# Fitting a helical minibinder to a cytochrome c domain

A site that mixes exposed hydrophobic groups with polar ones poses a double problem: a binder must cover the first without leaving the second short of hydrogen-bond partners. The target here, a cytochrome c domain-containing protein from Gammaproteobacteria, offered such a surface, with leucines, prolines and aromatic rings lying among amides and charged side chains.

Target sequence: MNRIVTRMTRFAAWVMACGLISISAYAGNTYEGYALFNQSCFLCHGADGKGSGPLAKKLDVSPADLTDGDGSVSDISDRQLFGMIQGTVKHGSGTSAMPQWGLAMPGNQIESIVSFIRFLQKSKHPLLGDPRVGKRVYEDNCAACHGRSGKGDGPLAEVLDLKAMDHTNGAELNKHPNSHLIEIVTFGTPGKSLMPGWKEMLTQDEIIGVISYLRLLPNY

Starting binder, 85 residues: MPEPTITELQRAAPFLRVLLLQAKADPSSKTARKLIRATIKVYPSLFDSEGVDLDDDDDEDENDALYEVAEEGLERIRELLAAAQ

The predicted pose of the binder on its target:
């Protein structure tokens, strides 16, 4: 049955084609997934997803490294990963130490956690700052041009008839190390675009925070 | 024994809540009880665990005591989080 491609393709086509029904109801939100993971998954998986949480030390098993793009977690479908987190799919060689999160979380939150786990596997750059700080900074300072969802469709972009960068493409963001994004936000792009430098308006923690938030704007 | 941070409390509460729900829904599974015991060991100041063997094999006669300790710890966490607002 080739219908699985249809669900993923419809979401991707919406992002690329601006266009299909029900996109937000069925897609995870990577930033929300970061927040939920940091709150609920941290005790075993750790903040970085490498399996070094404080409960992992008390258990006889190490959780899989969720950052490994070639590991066993990367080899299972999003639907299977969703089911494992929900607790409706048994996987592995024995007693699962993972709670049945479906008892406490609606499905859209589990989808968001899946999106963040896929971010951990696909991103080539670490989150250096606090994305929660970054979200506030982005909404206060960046969204007017880049849009609240990062699509480059902010109201000032439309009024000024300019192309603000679209931050929803994770593969494109992966081309830019954190040092390059720090330079762009700090100094702007004089002579190339209307992107201002933020050195005089934002602290270093705010700049690295917003860059970390930017990396969570794509869905994965 | 240092007191848990606000962030640690915010992580412990939903974790304990789902484990208690799971233990109630599936009494035959030892996973939720094992994780509850591990949580108490990580955050010992949140629990009054004197009557519970945290290194025990799975003695079902202790399950009610374990769940009571965990439920009281969860309520303590919720009170601490409410006071910190």
């Amino acid at each position: 049955m080739n219908r699985i491609v249809t669900r993923m393709t419809r979401f991707a086509a919406w992002v690329m084609a601006c266009g299909l029904i029900s996109i937000s109801a069925y897609a995870g939100n990577t930033y929300e997934g970061y927040a939920l993971f940091n709150q609920s998954c941290f005790l075993c998986h750790g903040a970085d997803g490498k399996g070094s949480g404080p409960l992992a030390k008390k258990l006889d098993v190490s959780p899989a490294d969720l950052t490994d793009g070639d590991g066993s977690v990367s080899d299972i479908s999003d639907r299977q990963l969703f089911g494992m987190i929900q607790g409706t799919v048994k996987h592995g060689s024995g007693t699962s130490a993972m709670p049945q999160w479906g008892l406490a979380m609606p499905g859209n939150q589990i989808e968001s956690i899946v999106s963040f786990i896929r971010f951990l596997q696909k991103s080539k750059h670490p989150l250096l700052g606090d994305p929660r700080v970054g979200k506030r900074v982005y909404e206060d300072n960046c969204a007017a041009c880049h849009g609240r969802s990062g699509k480059g469709d902010g109201p000032l972009a439309e009024v000024l008839d300019l192309k603000a960068m679209d931050h929803t493409n994770g593969a494109e963001l992966n081309k830019h190390p954190n040092s390059h994004l720090i330079e762009i936000v700090t100094f702007g792009t004089p002579g190339k675009s209307l992107m201002p430098g933020w050195k005089e308006m934002l602290t270093q923690d705010e700049i690295i925070g917003v860059i970390s938030y930017l990396r969570l704007l794509p869905n994965y | 024994m240092p007191e848990p941070t606000i962030t640690e409390l915010q992580r412990a509460a939903p974790f304990l809540r789902v484990l208690l729900l799971q233990a109630k829904a599936d009494p035959s599974s030892k996973t939720a009880r094992k994780l509850i015991r591990a949580t108490i060991k990580v955050y010992p100041s949140l629990f009054d665990s004197e009557g519970v063997d945290l290194d025990d094999d799975d003695d079902e006669d202790e399950n009610d005591a374990l769940y009571e300790v965990a439920e009281e710890g969860l309520e303590r966490i919720r009170e601490l989080l409410a006071a910190a607002q």

All structures and binding effects described here were predicted by computation, and none was measured. In each round a script mutated the template, meaning the best design so far. Mutations always refer to the binder, and target residues are labelled as such.

## Round 1: V18A and K41T

V18, on helix 1, rested against target P99, W101 and A104, while K41, on helix 2, lay against target K58. The double mutant scored far below the template. It could not be placed reliably on the target, leaving no new contacts to interpret. Trimming valine may have removed important hydrophobic packing, but the threonine could also have contributed.

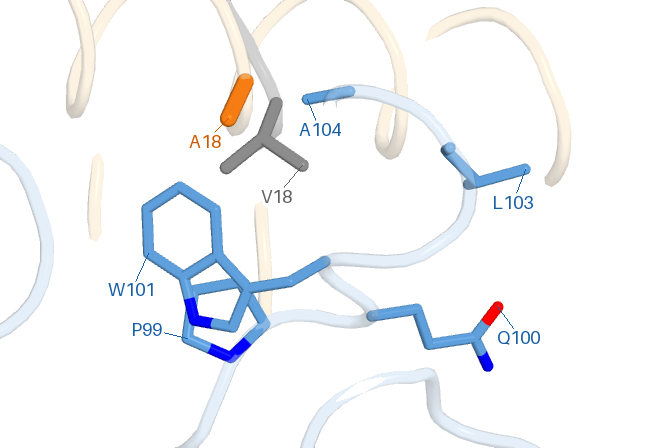
V18A near target P99, W101 and A104, with the old side chain in gray, the new one in orange and target residues in blue. In every panel, a dashed line is a polar contact in that particular model; some don't hold up in repeat predictions, and the text doesn't count them.

## Round 2: V18D and T31S

V18 again started from its contacts with target P99, W101 and A104. T31, on helix 2, hydrogen-bonded to the backbone of target S96 and touched target A97. Predicted binding was much weaker, and no trustworthy bound arrangement emerged. Burying a carboxylate among nonpolar groups is costly, which made aspartate the likelier cause, although it was not tested alone.

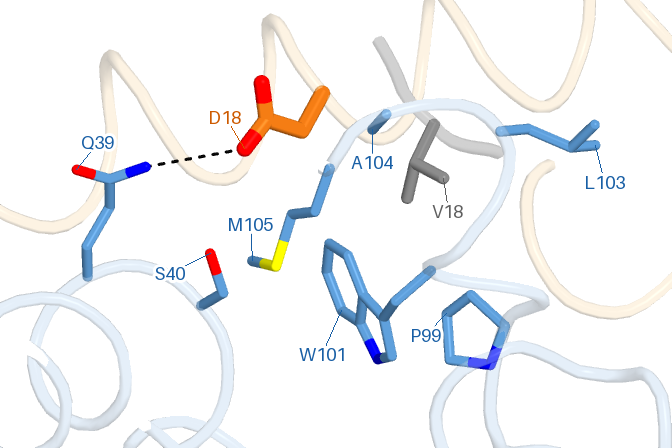
V18D, with target residues including P99, W101, L103 and A104.

## Round 3: F15L and L80R

F15, on helix 1, contacted target L43, L55, P99 and W101, whereas L80, on helix 3, had no lasting target contact. The calculation favored the pair, and both mutations entered the template.

L15 only grazed target L43, L59, P99 and W101, and R80 stayed off the interface. Binder R11, L35 and A38 gained contacts with target L43, A97 and L59, respectively. Meanwhile, binder P14 lost target Q39, binder L35 lost target P99, and binder T31 lost its hydrogen bond. The smaller leucine may have let the helices settle differently, but neither mutation could be credited separately.

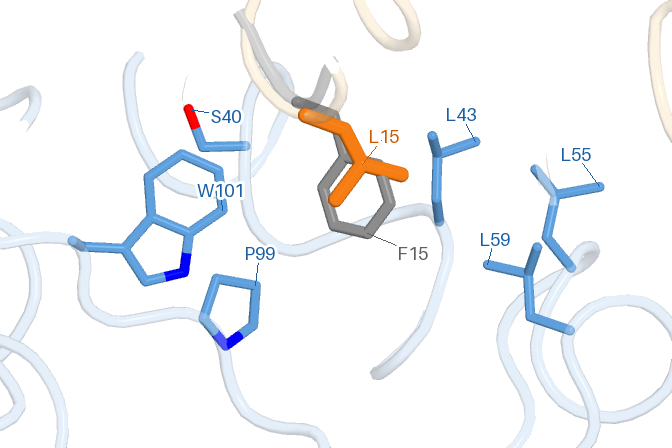
F15L among target S40, L43, L55, L59, P99 and W101.

## Round 4: R11T and L35M

R11, on helix 1, hydrogen-bonded to both the backbone and side chain of target N38 and lay along target Q39, F42 and L43. L35, on helix 2, touched target A97. The modelled interaction became much weaker. Both new residues kept these packing partners, but T11 made no hydrogen bonds to target N38. Threonine was probably too short to replace arginine's polar tip, though methionine may have added to the loss.

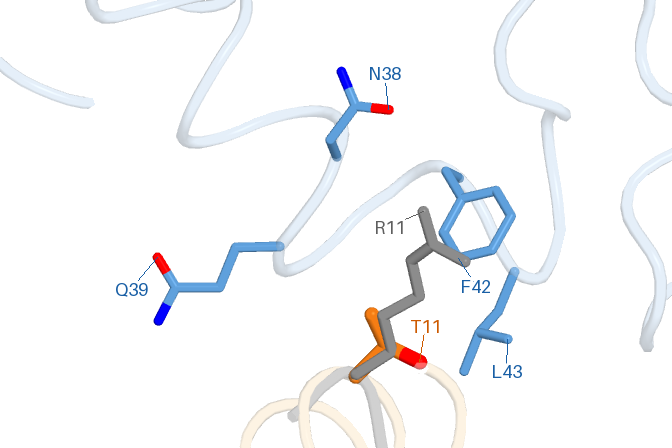
R11T beside target N38, Q39, F42 and L43.

## Round 5: R11V and R17F

R11 bonded to target N38 and covered target Q39, F42 and L43, while R17, farther along helix 1, just brushed target A104. This combination was strongly disfavored by the calculation.

V11 retained the packing and added target S40, but its side chain could not hydrogen-bond. F17 settled against target A104. Binder L15 gained target W101, while binder V18 and L35 lost target P99 and A97, respectively. The added nonpolar contacts apparently could not make up for the lost interactions.

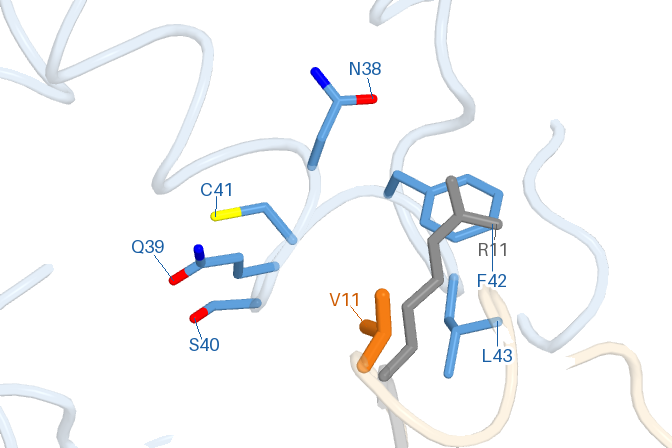
R11V, with target residues including N38, Q39, S40, F42 and L43.

## Round 6: R17Q and V18A

R17 made glancing contact with target A104, and V18 spanned target P99, W101 and A104. Predicted binding was reduced. Q17 had no persistent partner, and A18 reached only target W101, suggesting that alanine underfilled the space. The same alanine had fared worse alongside K41T in round 1, hinting that the lysine mattered too.

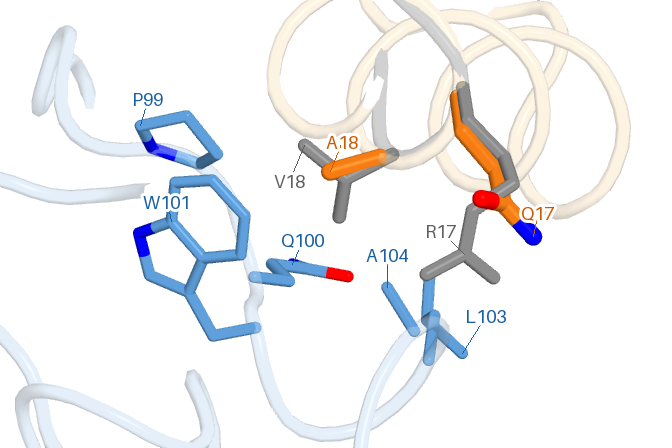
V18A and R17Q near target P99, Q100, W101, L103 and A104.

## Round 7: A12V

A12, on helix 1, lightly touched target L43. The mutant scored above the template and replaced it. V12 itself still only skimmed that leucine, but binder L15 now packed against target L43 and W101, and binder T31 regained its bond to the backbone of target S96. Binder L35 and A38 gave up target A97 and L59, respectively. The benefit seemed indirect, perhaps because the extra bulk adjusted how helix 1 sat.

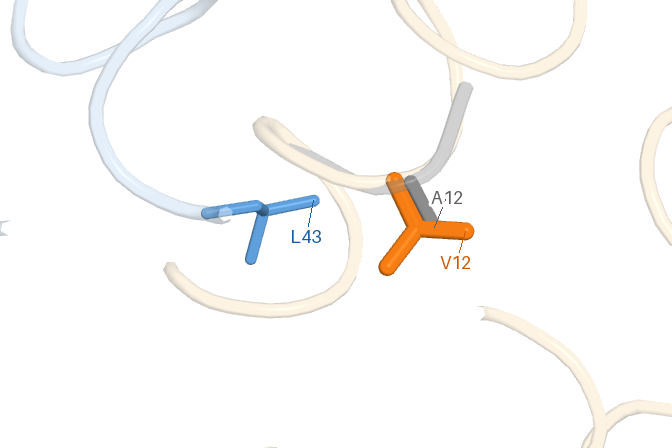
A12V next to target L43.

## Round 8: P14A and A25Q

Both positions lay on helix 1, where P14 contacted target Q39 and A25 had no regular partner. Predicted binding improved, and both mutations were carried forward. A14 made only faint contact with target Q39, S40 and W101, while Q25 reached target L103. Removing proline restores a backbone NH and may have steadied the helix, and glutamine extended the interface. Either effect could have produced the gain.

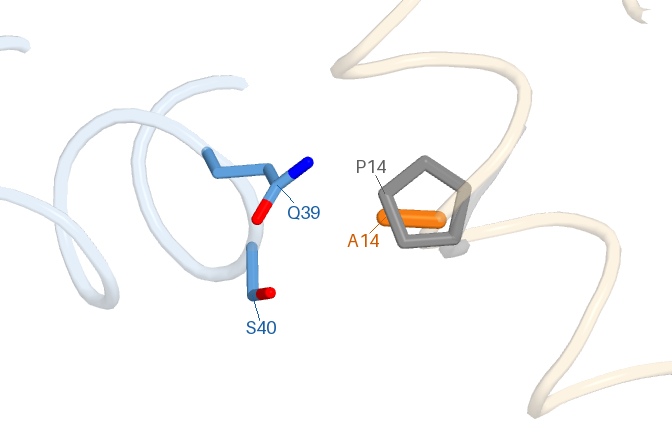
P14A beside target Q39 and S40.

## Round 9: E50G and Y67R

Neither E50, in a loop, nor Y67, on helix 3, consistently touched the target. Predicted binding was essentially unchanged, so the template was kept. The new residues also stayed out of contact. Binder Q25 lost its packing against target L103, which suggested that this contact was not critical.

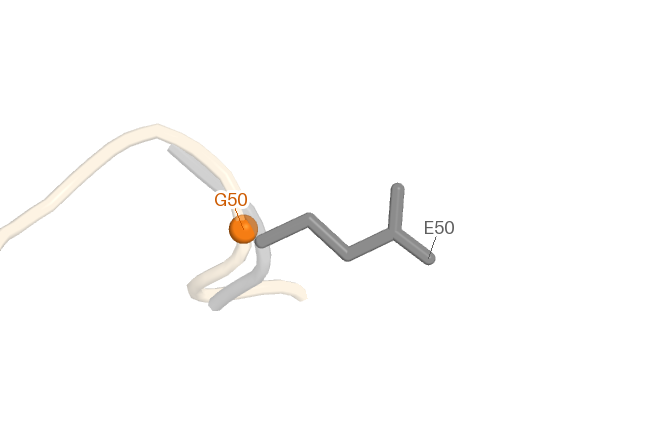
E50G, with no target residue near enough to be shown.

## Round 10: T7A and V52I

T7, early in helix 1, and V52, in a loop, had no stable target contacts. The variant scored about level with the template and was not adopted. Neither A7 nor I52 engaged the target, which probably explained the indifference.

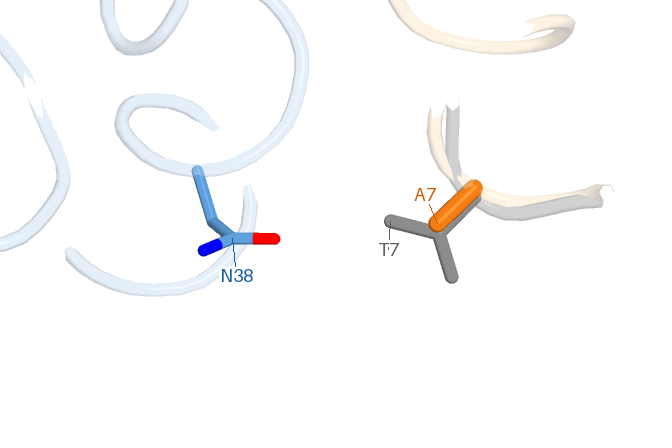
T7A and target N38.

## Round 11: Q25M and V42T

Q25 touched target L103, and V42, on helix 2, lay against target P54, L55 and K58. The modelled interaction stayed about as strong, and the template stood. M25 kept target L103, T42 kept target P54 and L55 but lost K58, and binder A38 picked up target L55. Each replacement was similar in size to the original, which may have preserved enough packing.

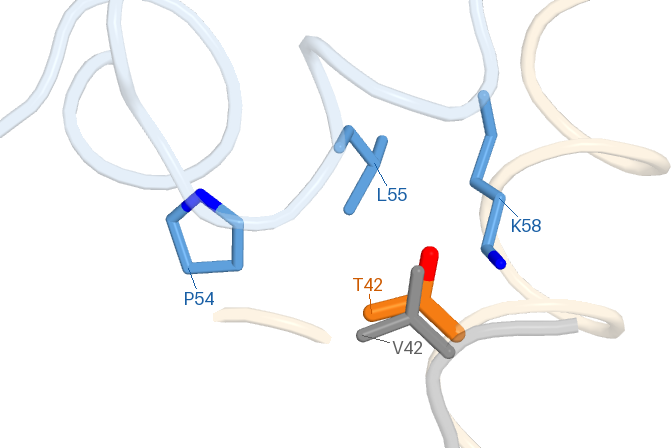
V42T beside target P54, L55 and K58.

## Round 12: Q10E

Q10, on helix 1, made marginal contact with target Q39. The calculation showed no clear preference, leaving the template in place. E10 touched the same residue just as lightly, so its charge probably remained exposed to water.

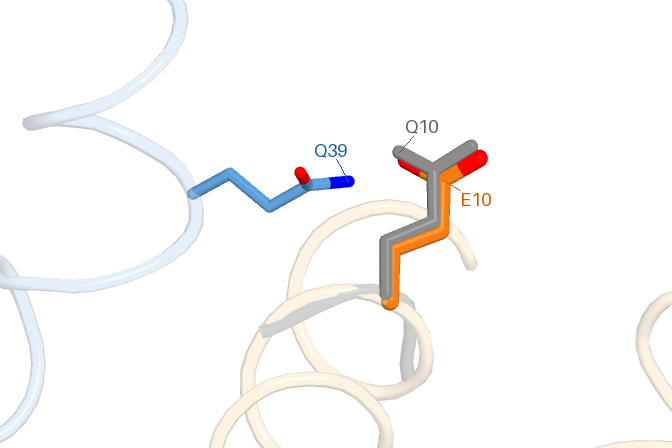
Q10E next to target Q39.

## Round 13: R11A

R11 held its hydrogen bonds to target N38 and its packing along target Q39, F42 and L43. With alanine, predicted binding was weaker. A11 retained only target F42 and L43. Binder T7 gained target F42, and binder L35 lost target L59.

This single mutation isolated the arginine's contribution. Every replacement tried had lost the bonds to target N38, making them a likely reason for its value. The larger losses in rounds 4 and 5 may have reflected the accompanying mutations, or the lower helix propensity of threonine and valine.

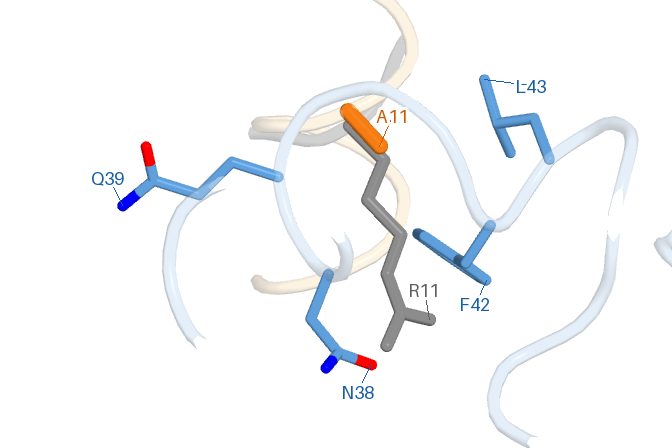
R11A beside target N38, Q39, F42 and L43.

## Round 14: Q10I

Q10 again started from its slight contact with target Q39. Predicted binding remained about the same, and the mutation was not kept. I10 did pack against that glutamine, but a nonpolar contact with a polar residue at the rim may have been worth little.

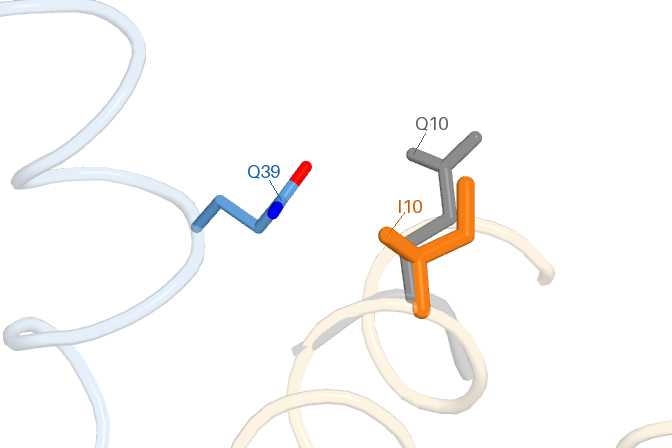
Q10I next to target Q39.

## Round 15: Q22I and D57R

Q22, on helix 1, hydrogen-bonded to the backbone of target Q100 and packed against target Q100 and L103. D57, in a binder loop, sat near the like charge of target D60. The pair scored below the template.

I22 contacted target P99 and Q100 but lost the hydrogen bond and target L103. R57 found no lasting partner, while binder R17 gained a bond to the backbone of target A104. Losing glutamine's interactions plausibly outweighed any relief of repulsion, although the mutations were not separated.

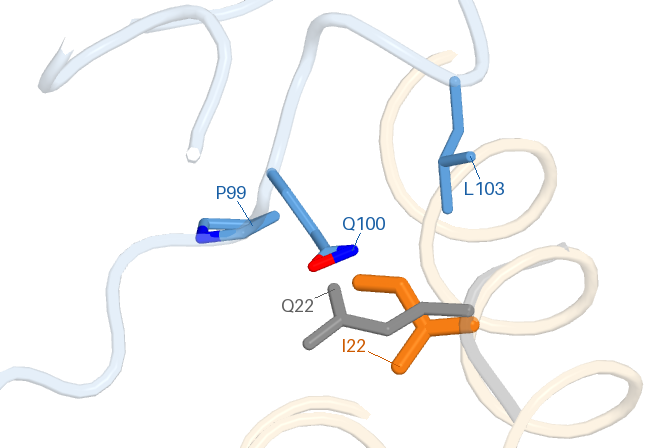
Q22I near target P99, Q100 and L103.

## Round 16: E62Q

E62, on helix 3, made no sustained contact with the target. Predicted binding was effectively unchanged, and the template remained. Q62 was equally uninvolved, suggesting that this charge mattered little to the interface.

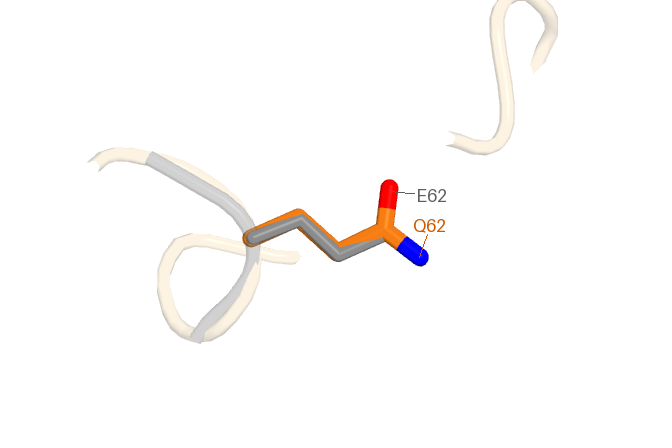
E62Q, with no target residue close enough to appear.

## Round 17: E50G and L54V

The binder loop residues E50 and L54 had no regular target partners. The variant scored about the same as the template and was set aside. G50 and V54 formed no contacts either, consistent with these positions lying outside the binding surface.

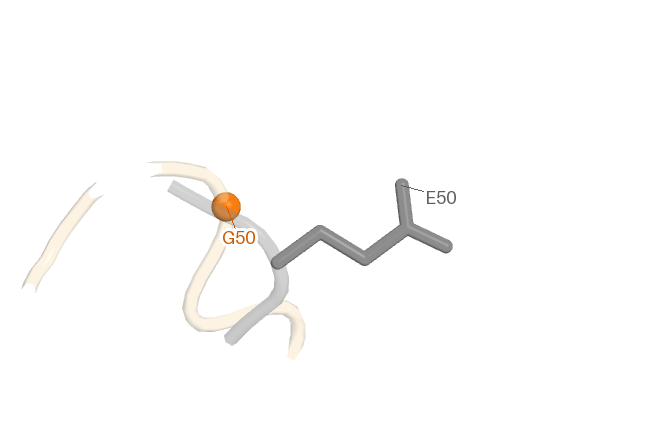
E50G, with no target residue within drawing range.

## The final design

The best design was the template from round 8, carrying A12V, P14A, F15L, A25Q and L80R. Its predicted binding was much stronger than that of the starting binder, and its interface was modelled with confidence.

Final sequence: MPEPTITELQRVAALLRVLLLQAKQDPSSKTARKLIRATIKVYPSLFDSEGVDLDDDDDEDENDALYEVAEEGLERIRERLAAAQ

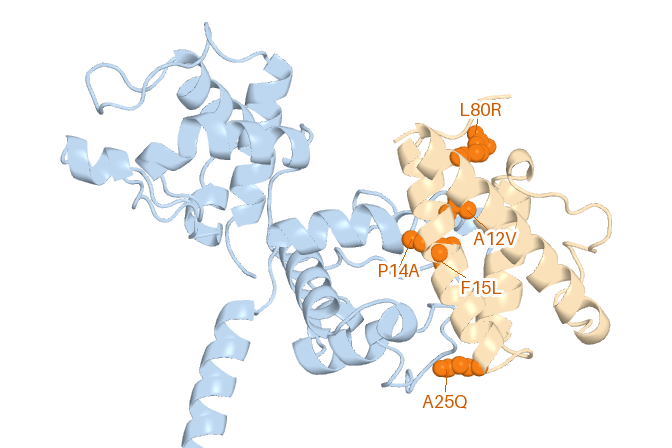
The final complex, with the target in pale blue, the binder in pale orange and side chains that differ from the start as orange spheres.

## What this target wants from a binder

The predictions favored a helix 1 with a hydrophobic centre flanked by hydrogen-bonding side chains. On one side, binder R11 bonded to target N38, and on the other, binder Q22 bonded to the backbone of target Q100. Between them, the medium-sized binder residues L15, V18, L19 and L21 covered target L43, P99, W101, L103 and A104. Valine was preferred to alanine at position 12, whereas L15, A14 and Q25 were favored only as parts of pairs.

Helix 2 supplied the adjoining surface. Binder L35 packed against target L59 and P99, binder V42 against target P54, L55 and K58, and binder K41 against target K58. Binder K34 formed a salt bridge with target D60, though this was never tested by mutation.

The calculations argued against shortening binder R11 and, on the evidence of paired mutations, against shrinking or charging V18 or removing the amide of Q22. They showed little benefit from the changes tried at position 10, or from rounds that altered only positions out of contact with the target.